Client: What surface does the binder cover on this head decoration protein from Alphaproteobacteria?

Target: MANITPPYVDPGRAAFEELDTYLQNHLLAGSHPELAPAYSFPIPLNANYAQFTVLGLNATGELVPAVTGSTDPDDDVQAIGVLAHAVSRGGAGSPAVNGQVFYSGCFNQDALVWDASFSTDALKQAAFRGAPTPTTIIVAKRA

Starting binder: HHYYFDYYDNYYTLRIYIDYYDDDYYVLDLYGFNDDNGYLNVFILYYDKDGTDDHNKTYKIKLSDDDYDYDYIKDLLIKLAFYFYYYHIKQ

Predicted starting complex, target first:
Amino acid sequence: MANITPPYVDPGRAAFEELDTYLQNHLLAGSHPELAPAYSFPIPLNANYAQFTVLGLNATGELVPAVTGSTDPDDDVQAIGVLAHAVSRGGAGSPAVNGQVFYSGCFNQDALVWDASFSTDALKQAAFRGAPTPTTIIVAKRA
Amino acid sequence: HHYYFDYYDNYYTLRIYIDYYDDDYYVLDLYGFNDDNGYLNVFILYYDKDGTDDHNKTYKIKLSDDDYDYDYIKDLLIKLAFYFYYYHIKQ
């Protein structure tokens, strides 16, 4: 590759939509655990999740925001992954939609999207400590 | 052996290792999927082995029915990875 020229995608056949979210020194907080390919899970009707939302699974195996410290502990949702792409699904009658989550990585706390129940650094950094296999995620504050 | 490309369960992954010297290297990862609205959603992440220097960006690519060929999408994603690298990493 002696001459690196940008590949100009044919605009008339495949048109880009940039989500203008170029970020530097933002997502990662370390090298271990290694970032791993995402897993796919369904999202519920009316879901609208931003990229890098911290998610867990509801009782039917759908992606929902992780939640901690609920008055009723059964309302908590254990974090199992970090959403790779922003994703949404419409209301009743809408086609099934899946979300893709990273299940391994060392993530910068400040890059992730958290439910309001994660109100402290300590709660965020502990969010994945109860996650079942195969999740291997560490959350740290980037220096 | 410049890249690894895989497609499984509507999820594309591409990994390219760059500047592989003396245990120092960068990784260029691309993750993509087809949504229900005719868009190929792509997340690109470029980072060093220590996770101290990382860059990321998201793209959506509108596909037509004729574009859902595996070899076409693979070529498109490789080209997009180089486009990202040129504009945001090499400049």

Consultant: Mainly the target's extended N-terminal stretch, which pairs with the binder's fifth strand, and a neighbouring patch including L27, L35, F52 and F102 against the binder's sheet. All structures and outcomes here are computed, not measured. Each round is compared with the baseline, the best design so far.

Client: Binder Y47 rests on target L28, while binder D54 hydrogen-bonds to the N25–L27 backbone and forms a salt bridge with R142. What happens with Y47L and D54Q?

Consultant: Predicted binding stays put, so the baseline stands. Both new residues only graze the target, but binder D53 picks up the R142 bridge, which may compensate.

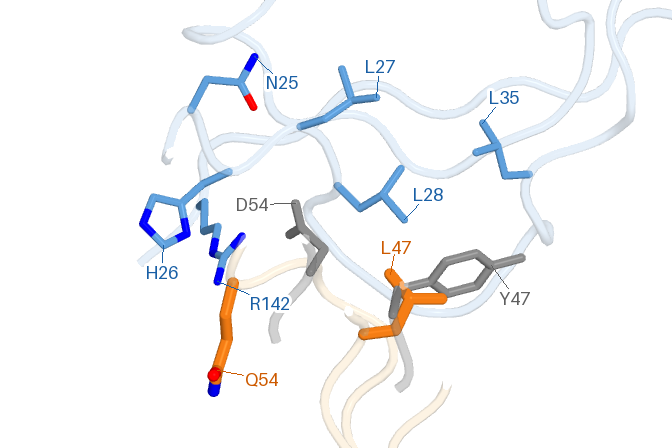
D54Q and Y47L near target N25–L28 and R142, with old side chains gray, new ones orange and target residues blue. Each close-up shows one of several predicted models, with close polar atoms joined by dashes; the discussion ignores those that don't recur across predictions.

Client: Binder F43 lies against target L27, Q51, F52 and F102, and helix residue H88 against Y22. Do we lose affinity with F43L and H88Y?

Consultant: No, we are predicted to gain it, and both enter the baseline. The smaller L43 keeps F52 and F102, while Y88 keeps Y22 and adds a hydrogen bond to E18. Either replacement could be responsible.

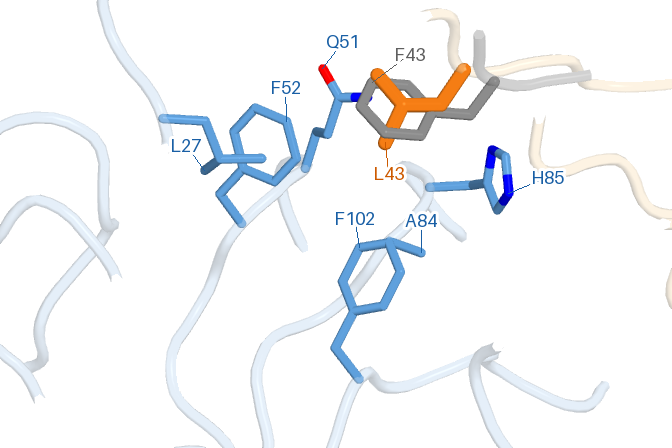
F43L beside target L27, Q51, F52 and F102.

Client: Binder Y31, in the third strand, covers target L35, P37 and F102, and its backbone bonds to H85. Does Y31F outperform the baseline?

Consultant: No, they are predicted to perform alike, and tyrosine stays. Phenylalanine loses the H85 bond but keeps the nonpolar contacts, suggesting the ring matters more than the hydroxyl.

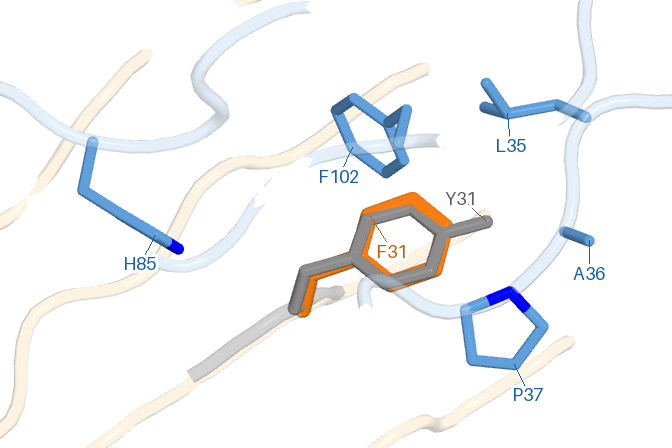
Y31F near target L35, P37, H85 and F102.

Client: The binder's helical F82 has no lasting target contact in this baseline. Would F82Y mature affinity?

Consultant: No, computed affinity stays flat, so it is left out. Tyrosine finds no steady partner either, probably leaving its hydroxyl little to contribute.

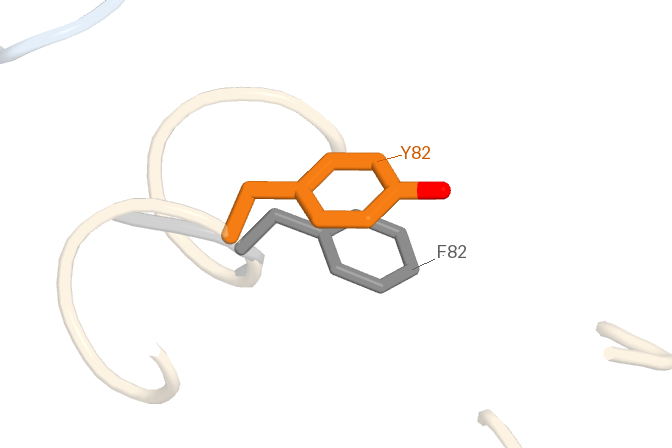
F82Y, with no target residue close enough to draw.

Client: Binder loop residue G51 brushes target L28–S31 and R142. Would G51A be worth keeping?

Consultant: Not especially; predicted binding barely changes. Alanine nestles against L28, G30 and S31, and its backbone bonds to R142, but contacts lost elsewhere may cancel that.

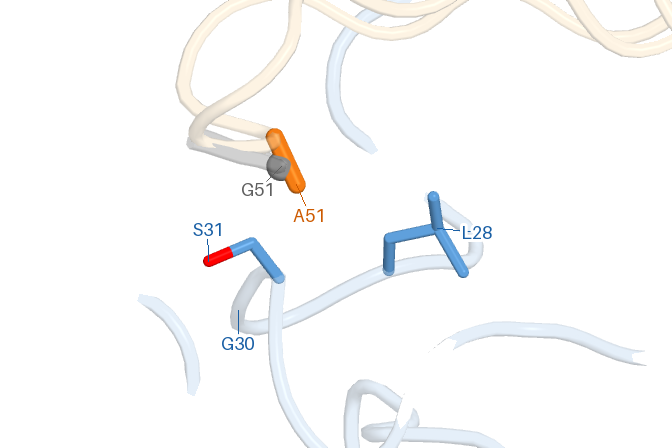
G51A beside target L28, G30 and S31.

Client: Binder L45, in the fourth strand, meets target L27 and L35, while helical Y72 has no steady contact. Do L45G and Y72I together strengthen the hold?

Consultant: No, predicted binding gets far weaker, so both are dropped. Neither new residue engages the target. Glycine probably leaves a hydrophobic gap and loosens the strand, though Y72I may contribute.

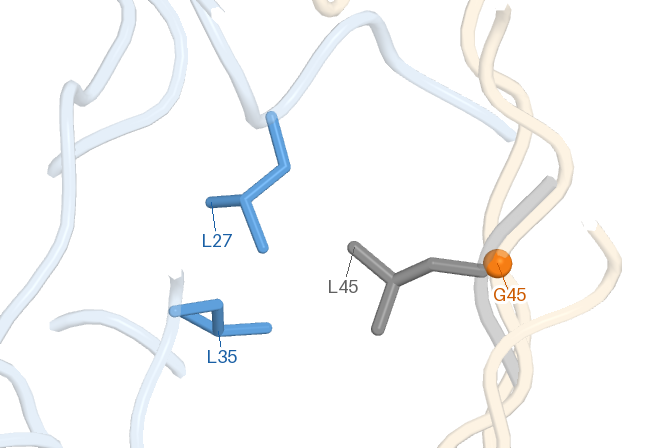
L45G near target L27 and L35.

Client: Binder F33 touches target H85 and Q100. Binder H55 hydrogen-bonds to Y22 and leans on Y22 and Q24. What happens with F33Y and H55K?

Consultant: Binding likely stays put, and the baseline is unchanged. Y33 keeps only Q100, and K55 has no steady partner. New contacts elsewhere, including a backbone bond from binder T58 to target L19, may offset the losses.

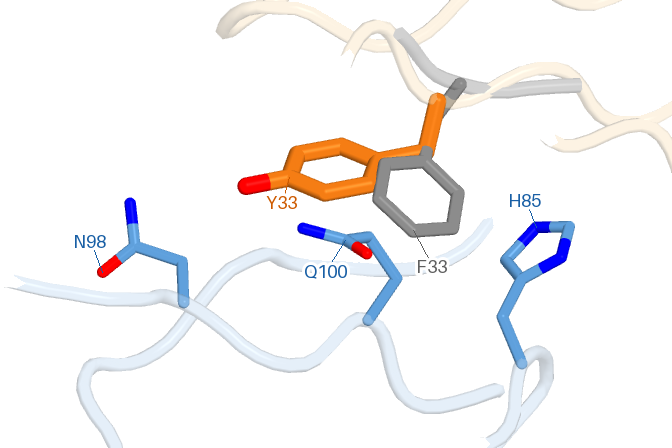
F33Y near target H85, N98 and Q100.

Client: Binder Y11 contacts target A38, H85 and Q100, hydrogen-bonding to H85. Binder Y59 lies on F16 and E18. Do we lose affinity with Y11I and Y59H?

Consultant: Yes, predicted affinity falls, so both tyrosines stay. I11 touches A38–S40 and Q100 but loses H85, and H59 disengages. The lost hydrogen bond or the lost aromatic packing could explain it.

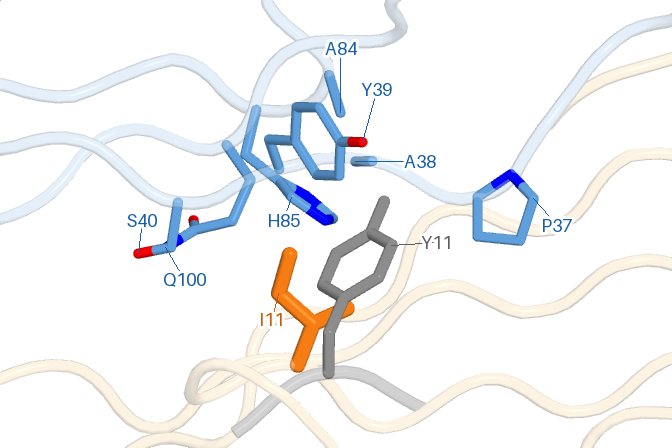
Y11I near target A38–S40, H85 and Q100.

Client: Binder H55 still sits against target Y22 and Q24. Does H55K alone outperform the baseline?

Consultant: Yes, it is predicted to, and it is carried forward. Lysine lies against L23, while binder D54 and N56 form backbone pairs with target H26 and Q24. Its flexible chain may let the strands align better.

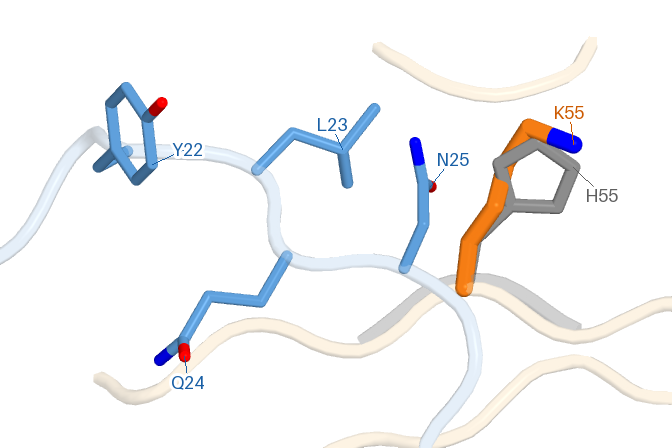
H55K alongside target Y22–N25.

Client: Binder K60 pairs with target E17 through the backbone and touches L19. F33 still meets H85 and Q100. Would F33Y with K60R mature affinity?

Consultant: Yes, in the predictions, and both join the baseline. Y33 again keeps only Q100. R60 retains lysine's contacts and adds packing and a salt bridge with E17. Arginine probably supplies the gain, since the earlier F33Y and H55K variant differs only in lacking it and showed no improvement.

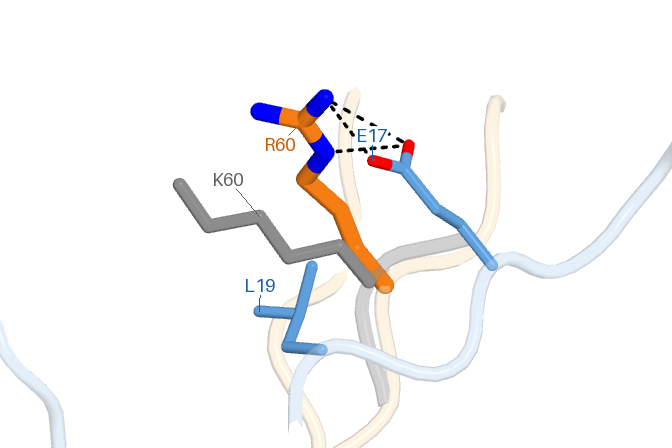
K60R beside target E17 and L19.

Client: Binder L45 remains against target L27 and L35. Would L45F be worth keeping?

Consultant: No, predicted binding declines sharply. The ring keeps both contacts and reaches F102, but binder Y11 loses its hydrogen bond to target H85. The extra bulk may disturb how the sheet sits.

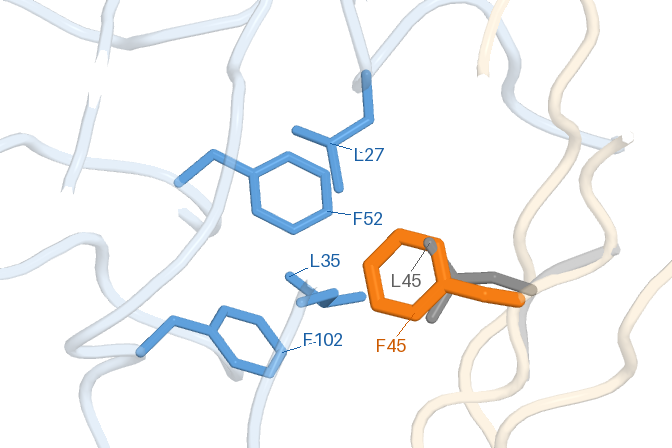
L45F among target L27, L35, F52 and F102.

Client: Binder D29 skims target L35, and binder L43 meets F52 and F102. Do D29A and L43M strengthen the hold?

Consultant: No, modelled binding gets much weaker, and the baseline stands. A29 loses touch, while M43 keeps leucine's partners. Elsewhere, hydrogen bonds to target D20 and a contact with P37 disappear, but neither replacement can be singled out.

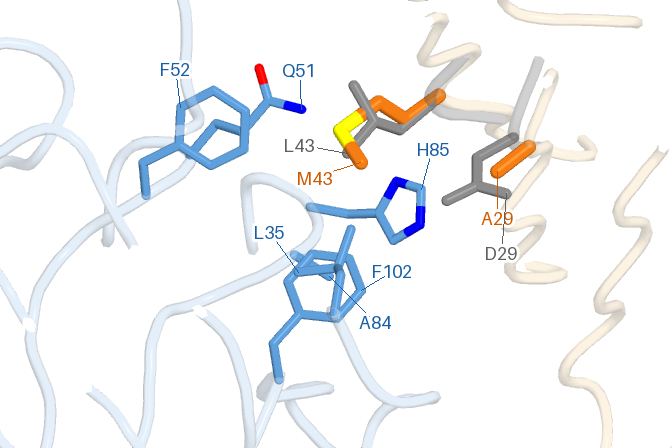
L43M and D29A near target L35, F52 and F102.

Client: Binder Y47 rests on target L28, and helical L76 grazes P7. What happens with Y47M and L76R?

Consultant: Binding likely goes down, so neither is kept. M47 hardly reaches L28. R76 hydrogen-bonds to the backbone of target A15, while binder K62 loses its own bond there, so arginine may compete with the strand pairing.

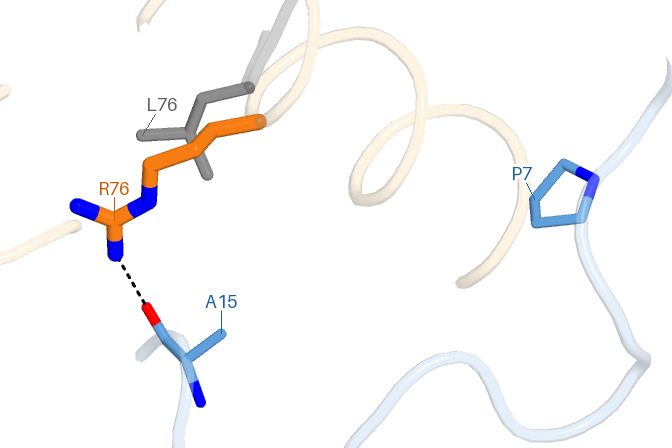
L76R near target P7 and A15.

Client: Binder K55 lies against target L23. Do we lose affinity with K55A?

Consultant: Yes, predicted affinity falls steeply, so lysine stays. Alanine touches Y22 and Q24 instead, and binder D54 loses a hydrogen bond to target L28. Lysine's length or charge may help position this segment.

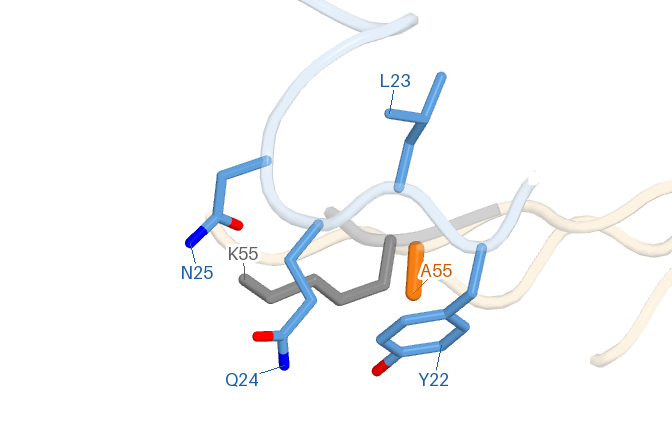
K55A alongside target Y22–N25.

Client: With binder K55 on target L23, and R60 touching L19 and bridging to E17, does swapping in K55Y and R60F outperform the baseline?

Consultant: No, it is predicted to underperform and is dropped. Y55 touches Q24 instead of L23. F60 keeps the backbone pairing and L19 but cannot form the salt bridge. Losing positive charge beside this acidic stretch plausibly hurts, though the replacements' shares are unresolved.

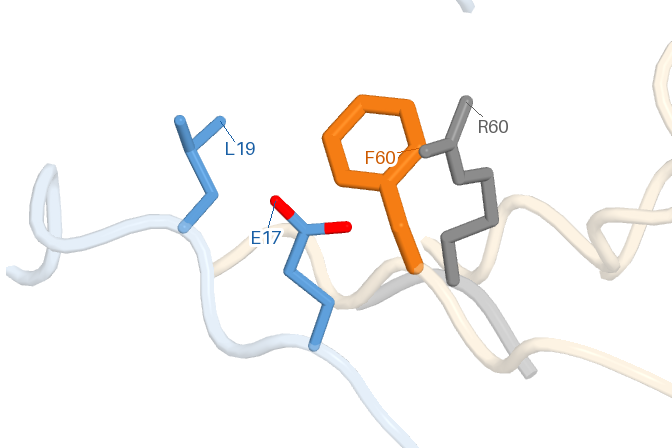
R60F beside target E17 and L19.

Client: Binder Y17, in the second strand, has no steady target contact. Would Y17F mature affinity?

Consultant: No, it erodes predicted affinity. Phenylalanine makes no steady contact either. Binder L45 loses target L35, but the contacts offer no clear explanation.

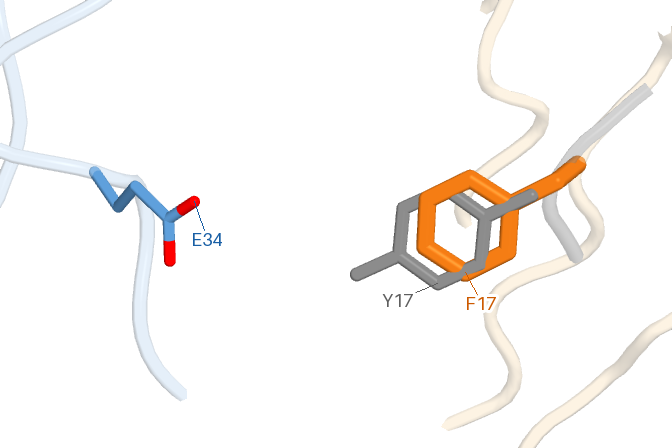
Y17F near target E34.

Client: Which design comes out best, and what does this target want?

Consultant: The baseline carrying F33Y, F43L, H55K, K60R and H88Y. It is predicted to bind far better than the start, with a confidently modelled interface.

Final binder: HHYYFDYYDNYYTLRIYIDYYDDDYYVLDLYGYNDDNGYLNVLILYYDKDGTDDKNKTYRIKLSDDDYDYDYIKDLLIKLAFYFYYYYIKQ

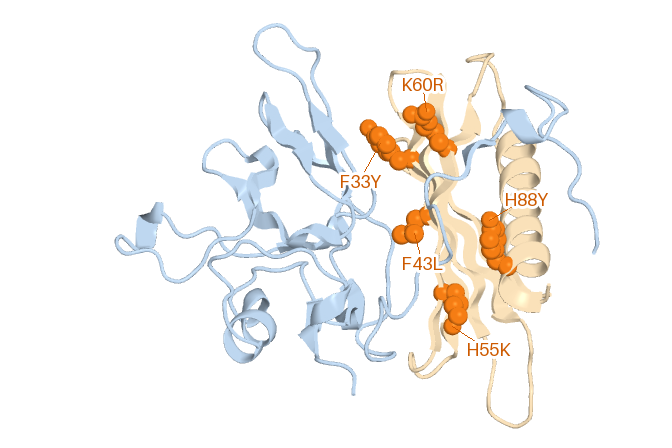
The whole final complex, with the target pale blue, the binder pale orange and side chains that differ from the start as orange spheres.

Consultant: The predictions favor a binder strand, residues 54–62, paired along target A15–H26, with lysine at 55 against L23 and arginine at 60 against E17. On the hydrophobic patch, they favor leucine at binder 45 against L27 and L35, and an aromatic ring at 31 over L35, P37 and F102. On evidence from paired replacements only, they also favor leucine at binder 43 and tyrosines at 11, 59 and 88, which reach target H85, F16 and E18 respectively.

They argue against phenylalanine or, less certainly, glycine at binder 45, against alanine at 55, and against removing the hydroxyl at 17. Extra contacts alone do not ensure better predicted binding.